# Substitutions in a nanobody against an IS110-like transposase domain

The target is the Transposase IS110-like N-terminal domain-containing protein from Actinomycetes.

Target sequence: MFYVGIDVHRKRSQVAVIDQDGQVLANRNVPNGVEPILKVIGGLPPGTPAASGAAYGTSWLVELLEDYGFAPHLVHPSRCKVIASARLKNDKAGAAILGQLLRADLLPEA

Starting nanobody, numbered sequentially along the chain: QVQLVESGGGLVQVGGSLRLSCVVSGSDFSLAIVGWYRQAPGKRREMVADILPDGDPNYAGSVKGRFTISRDNAKKTSYLQMNNVKPEDTGVYYCRLLYRGPYWGQGTQVTVSS

Structure prediction before any mutation:
């Protein structure tokens, strides 16, 4: 079972892939867009859950996730102090915490 | 059946070079992330480098500038070029394929000697 955390920024996204034991299998910074995101997650099983903490301009990401068989889970970072704090530290932490909270069933979804 | 076979390990002198190979069968290699990990005696396995399907590499800080990861999708093979090796580079090197699940090779020993 895999869990994906995607932290979308203005031009780029940070993408983390986490296993059921919480091990980070990949954590990559890629340009925004369908093809760059799929180069990180495209080999994962259908139905893989993916959390995004971006509030602005994420309709393209939701469409991508649904179109390619992922299960999108959206949260505003301001609704969770843990997510907001991790994003302030660095991009890798922001993407990873989204995936970890999703794995633990602790993500405060909208 | 997914199988990964590492090769190219051996004894290398400090400051020398060595090239590792990982041949993959039984998977859609062109869609997979390939990683190289290493484990020194008494230590946990650590990431050395990984490479996206399009060839975009990523490195651990301890090897950046010295190691180069590459892949040849037609040959279903990943390479790890190790240059300017240090004693700290000694360990068993593992190839990992991330596609549907993580798959590991059996490892190849690299020993850096003075």
């Amino acid at each position: 079972m895999f869990y994906v955390g995607i932290d979308v920024h203005r031009k780029r996204s940070q993408v983390a892939v986490i296993d059921q034991d919480g091990q980070v299998l990949a954590n990559r910074n890629v340009p925004n867009g369908v093809e760059p995101i799929l180069k990180v997650i495209g080999g994962l099983p259908p139905g893989t859950p993916a959390a995004s903490g971006a509030a602005y301009g994420t309709s393209w990401l939701v469409e991508l996730l649904e179109d390619y068989g992922f299960a999108p889970h959206l949260v505003h970072p301001s609704r969770c102090k843990v997510i907001a704090s991790a994003r302030l530290k660095n991009d890798k932490a922001g993407a990873a915490i989204l995936g970890q909270l999703l794995r633990a069933d602790l993500l405060p979804e909208a | 059946q997914v199988q990964l076979v590492e090769s190219g390990g051996g004894l290398v002198q400090v400051g020398g070079s060595l090239r590792l190979s990982c041949v993959v069968s039984g998977s859609d290699f062109s869609l997979a992330i390939v990683g190289w990990y290493r484990q020194a005696p008494g230590k946990r396995r650590e990431m050395v480098a990984d490479i996206l399907p399009d060839g975009d590499p990523n490195y651990a800080g301890s090897v950046k500038g010295r190691f180069t990861i590459s892949r040849d999708n037609a040959k279903k093979t990943s390479y790890l070029q190790m240059n300017n090796v240090k004693p700290e580079d000694t360990g068993v090197y593992y190839c990992r394929l991330l596609y549907r699940g993580p798959y590991w090779g059996q490892g190849t020993q690299v020993t850096v000697s003075s």

All structures are models, and the binding effects are predicted from their interfaces rather than measured.

## Step 1: L52I

L52I probably impairs binding severely. Leu52, in the binder's CDR2, packs against target Arg28 and Val40, whereas the variant has no reliable modelled pose. Isoleucine is equally hydrophobic but branches nearer the backbone, which suggests that shape matters here. Leu52 stays.

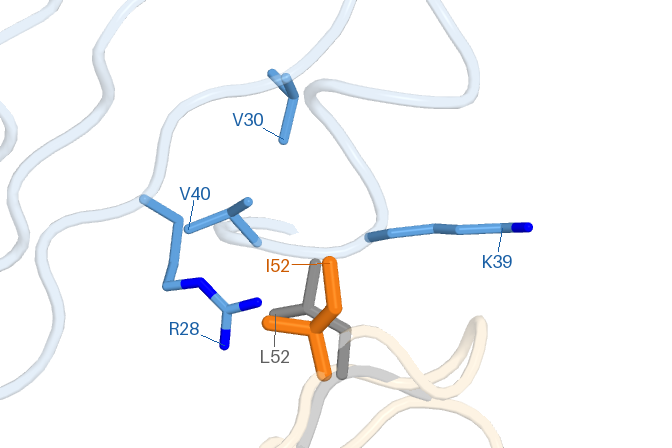
L52I near target Arg28, Lys39 and Val40, with the old side chain gray, the new one orange and target residues blue. In every panel, a dashed line is a polar contact in that particular model; the text counts only contacts that most of the models share.

## Step 2: R100N

Introduced into this binder, R100N is a predicted improvement. In CDR3, Arg100 forms a backbone-to-backbone hydrogen bond with target Gly43 and lies against Pro45. Asparagine keeps only the bond, so the long, charged side chain appears dispensable, although the contacts do not explain the gain. The variant becomes the working design.

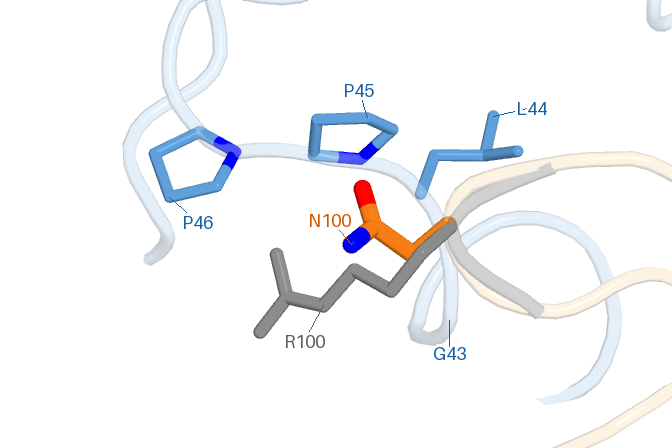
R100N beside target Gly43, Leu44 and Pro45.

## Step 3: I33V

For I33V, the computed result is a loss of binding relative to the working design. Both isoleucine and valine at this CDR1 position rest on Val40 in a target helix. Valine is one carbon smaller and may fill the space less completely. Ile33 is retained.

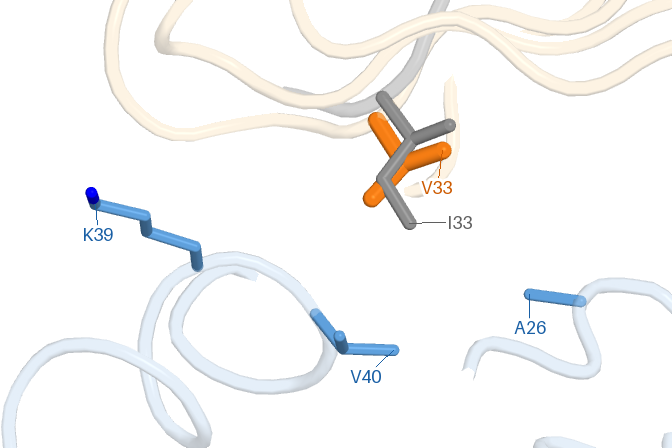
I33V with target Ala26, Lys39 and Val40.

## Step 4: P57Y

The P57Y variant's predicted affinity decreases sharply. Pro57 in CDR2 hydrogen-bonds through its backbone to target Arg28, and with tyrosine no dependable pose emerges. Proline's rigid ring may hold the backbone in position for that bond. The substitution is dropped.

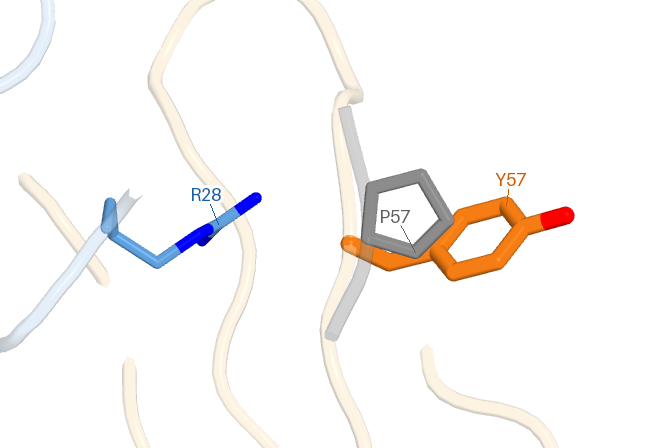
P57Y beside target Arg28.

## Step 5: L31K and N100L

Together, L31K and N100L probably improve binding. Position 31 in CDR1 only grazes target Gly43, whether leucine or lysine, and Leu100 preserves the backbone bond to the same glycine. These unchanged contacts neither explain the gain nor assign it to one substitution. Both enter the working design.

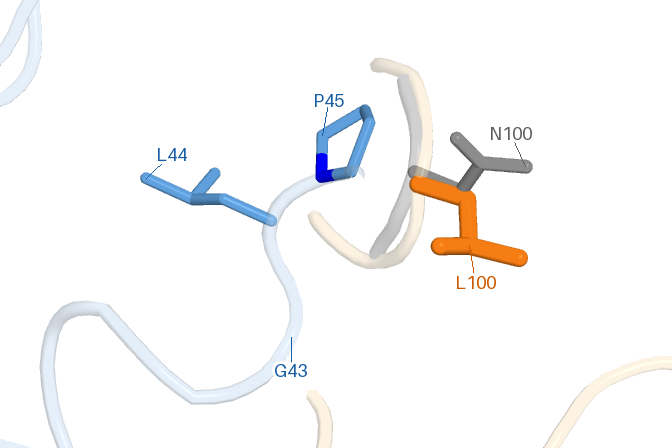
N100L beside target Gly43, Leu44 and Pro45.

## Step 6: P102L

In this background, P102L is expected to strengthen binding. Pro102 in CDR3 sits against target Phe2, while leucine contacts target Leu25 instead, and binder Arg96 now also packs there. The benefit plausibly comes from fuller nonpolar coverage of this strand residue. Leu102 is carried forward.

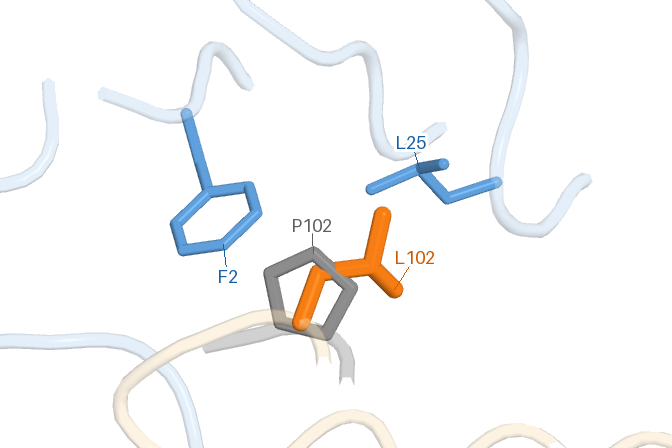
P102L with target Phe2 and Leu25.

## Step 7: L52Q

With L52Q, modelled binding falls far below that of the working design, whose Leu52 now touches target Arg28, Lys39 and Val40. Glutamine still lies against Arg28 and adds a hydrogen bond to it, but abandons the other two, and binder Pro53 also loses Lys39. One polar bond seems poor compensation for that packing, and leucine stays.

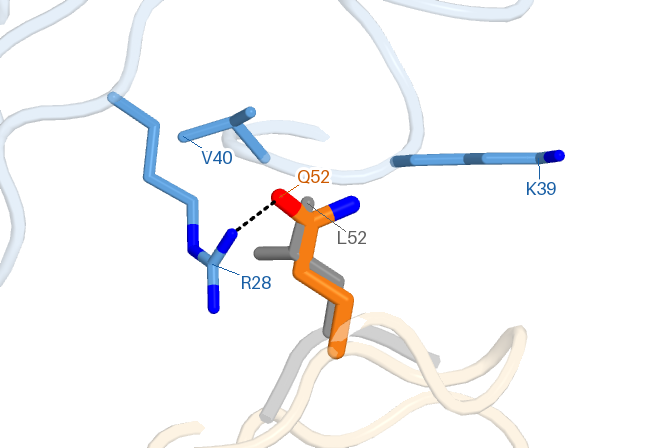
L52Q among target Arg28, Lys39 and Val40.

## Step 8: I33V and D50I

The computed affinity of the I33V and D50I variant drops steeply, and its pose is uncertain. The pair shortens the side chain on target Val40 and removes the charge with which Asp50, in CDR2, forms a salt bridge to target Arg28. Since I33V alone costs less, the missing bridge may deepen the loss. Neither is kept.

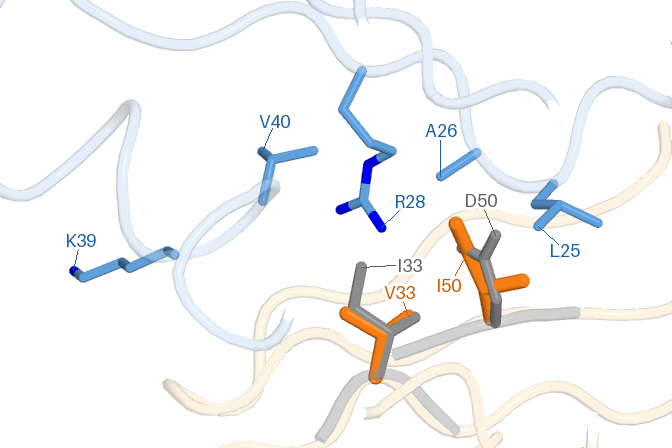
I33V and D50I laid onto the earlier design's pose, near target Ala26, Arg28 and Val40.

## Step 9: P57H and L98F

P57H with L98F probably weakens binding greatly, and no convincing complex is obtained. Histidine replaces the proline bonded to target Arg28. In CDR3, Leu98 fits against target Phe2, Leu25 and Leu44, where a rigid aromatic ring may be too bulky. Either change could be responsible, and both are discarded.

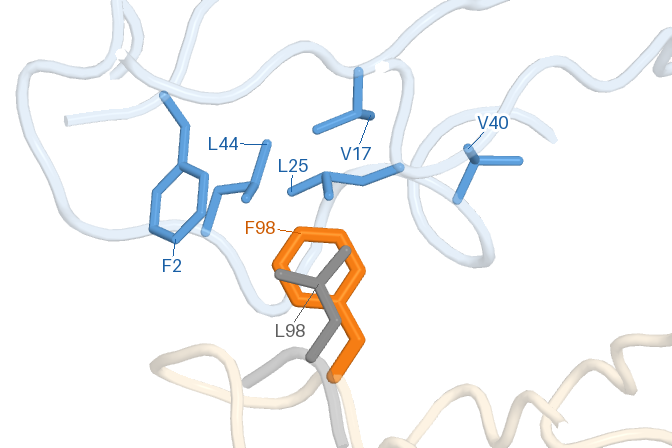
L98F among target Phe2, Val17, Leu25 and Leu44.

## Step 10: I33D

Placed in the working design, I33D is a large predicted setback. Aspartate gives up isoleucine's contact with target Val40 and merely brushes Ala26. Binder Asp56 gains a salt bridge to target Lys39, but Pro53 and Asp54 no longer pack on that lysine, nor Arg96 on target Leu25. A charge at this nonpolar site appears to unsettle the wider interface, so Ile33 remains.

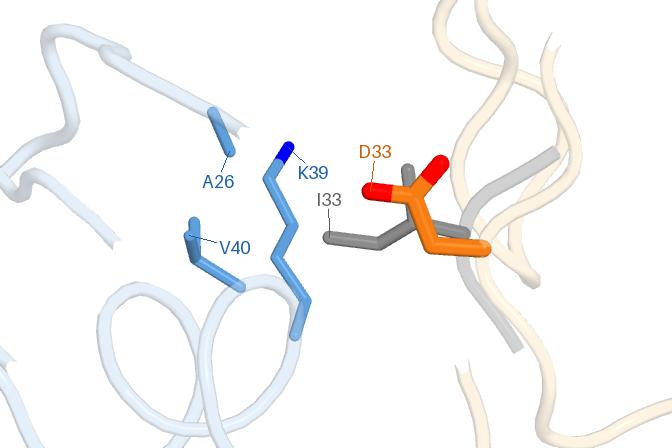
I33D with target Ala26, Lys39 and Val40.

## Step 11: R96F and L100Y

For R96F with L100Y, the prediction is a heavy loss of binding, without a trustworthy pose. Arg96 in CDR3 both packs against target Leu25 and hydrogen-bonds to its backbone, a bond that phenylalanine's side chain cannot supply. Tyrosine could in principle keep Leu100's backbone bond to target Gly43, but its own effect is not isolated. The pair is set aside.

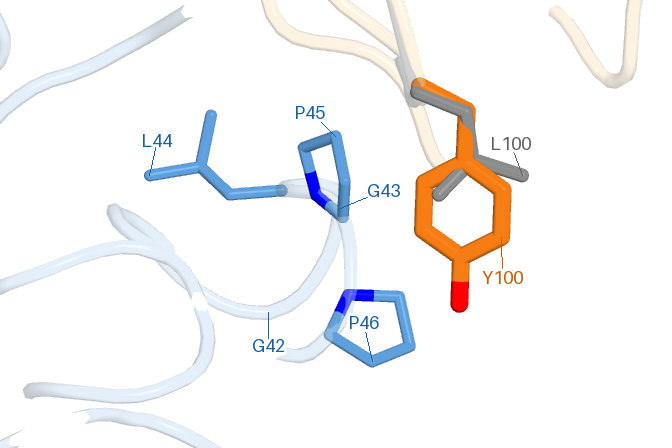
L100Y beside target Gly43, Leu44 and Pro45.

## Step 12: L52V and R96K

The expected affinity of the L52V and R96K variant declines markedly. Of leucine's three target partners, the shorter valine reaches only Lys39. Lys96 keeps the bond to target Leu25 but not the packing. Binder Pro53 and Pro57 also release target Lys39 and Arg28, respectively. Sparser contact at both sites may contribute, and neither substitution is adopted.

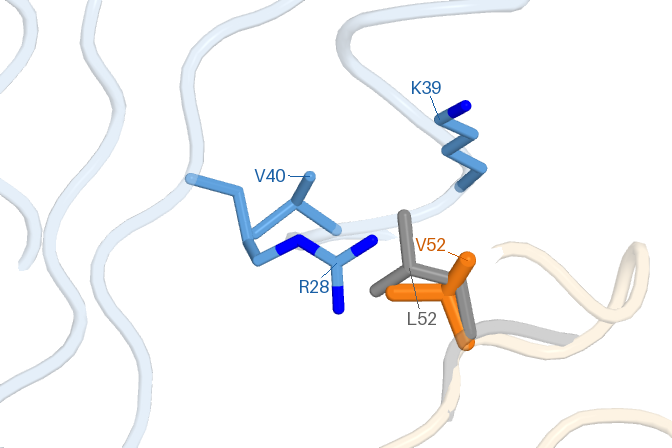
L52V with target Arg28, Lys39 and Val40.

## Step 13: K31S and L52I

K31S with L52I probably impairs binding. Serine, like lysine, has only marginal contact with target Gly43. Isoleucine is modelled this time against target Arg28 and Lys39, but misses Val40. This supports a preference for leucine's shape, though serine may share the cost. The working design is unchanged.

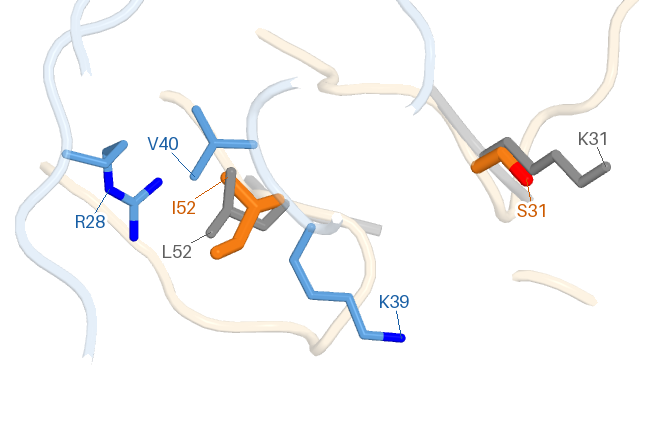
L52I, from the variant also carrying K31S, with target Arg28, Lys39 and Val40.

## Step 14: N58R and R96M

Introduced together, N58R and R96M are a major setback for predicted binding and leave the pose unresolved. Asn58 in CDR2 lies against target Arg28, which could repel an incoming arginine. Methionine offers a long nonpolar chain but cannot reproduce Arg96's hydrogen bond to target Leu25. Their effects cannot be separated, and both are rejected.

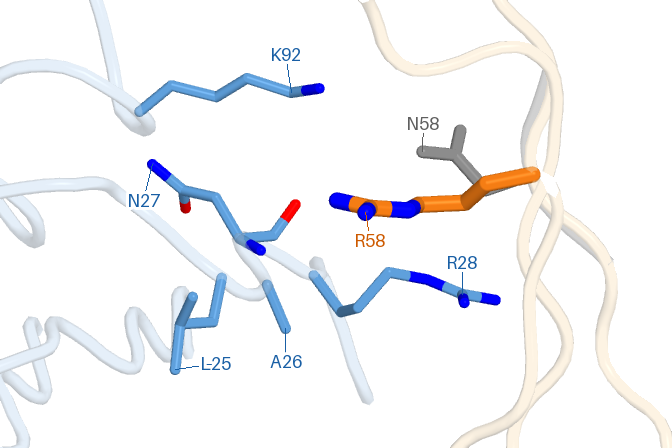
N58R laid onto the earlier design's pose, near target Ala26, Asn27 and Arg28.

## Step 15: R96G

For R96G, modelled binding is weaker than in the working design. Glycine makes no stable target contact, forfeiting both the bond and the packing at Leu25. Binder Asp50 gains a backbone hydrogen bond to target Arg28, while Pro57 loses its own and Pro53 leaves target Lys39. Arg96 thus seems to help seat CDR2 as well, and it is retained.

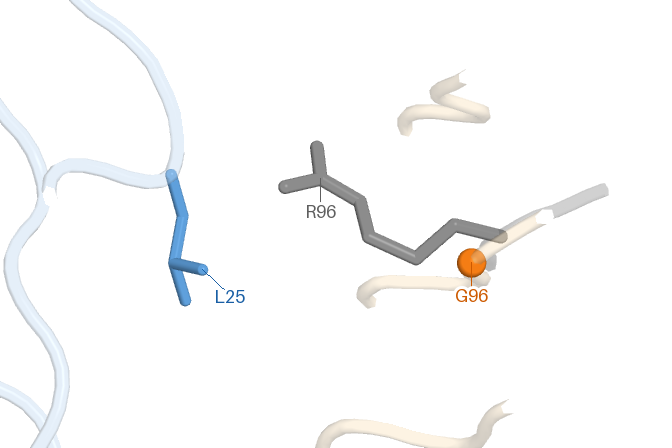
R96G beside target Leu25.

## Step 16: L52D

The L52D variant's predicted affinity decreases greatly, and no credible pose is found. Target Arg28 and Lys39 might seem to invite an acid, but leucine also covers Val40, and binder Asp50, Asp54 and Asp56 already pair with those charges. Another carboxylate probably sacrifices nonpolar contact while crowding like charges. Leu52 stays.

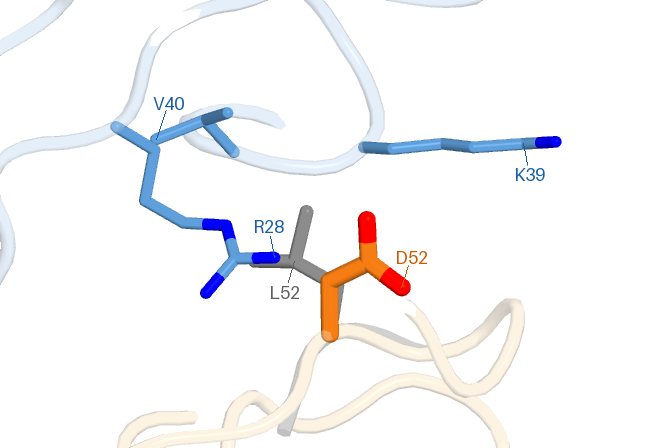
L52D with target Arg28, Lys39 and Val40.

## The final design

The best design is that of step 6, which differs from the start by L31K, R100L and P102L. It is predicted to bind far better than the starting nanobody, and its interface is modelled with confidence.

Final sequence: QVQLVESGGGLVQVGGSLRLSCVVSGSDFSKAIVGWYRQAPGKRREMVADILPDGDPNYAGSVKGRFTISRDNAKKTSYLQMNNVKPEDTGVYYCRLLYLGLYWGQGTQVTVSS

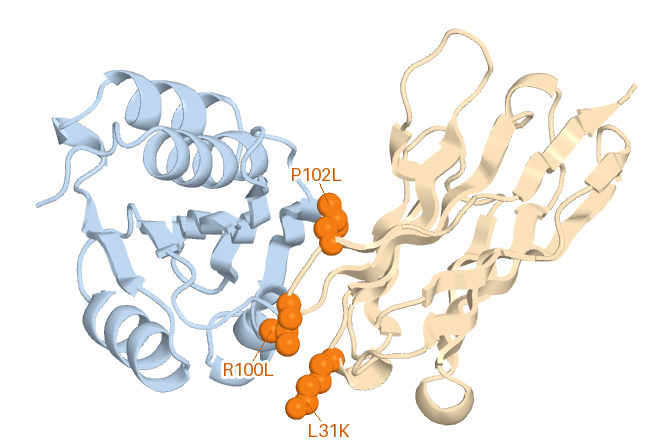
The whole final complex, with the target pale blue, the binder pale orange and the side chains that differ from the start as orange spheres.

## What the target asks of a binder

Around target Arg28, Lys39 and Val40, the predictions favor nonpolar packing flanked by acids. Binder Leu52 spans all three residues, Ile33 covers Val40, and Pro57 offers its backbone to Arg28. Asp50 and Asp56 pair with Arg28, and Asp54 with Lys39, although none of these acids is tested alone.

At target Phe2, Leu25 and Leu44, the favored arrangement has leucines at binder positions 98 and 102, with Arg96 supplying both packing and a hydrogen bond to Leu25. Position 100 binds target Gly43 through its backbone and allows more choice, with the best design combining Leu100 and Lys31.

The predictions argue against smaller or charged residues at 33, against shorter, β-branched or polar residues at 52, and against replacing Pro57 or Arg96. Changes at 50, 58 and 98 also warrant caution, though they fare poorly only in pairs whose effects are not separated.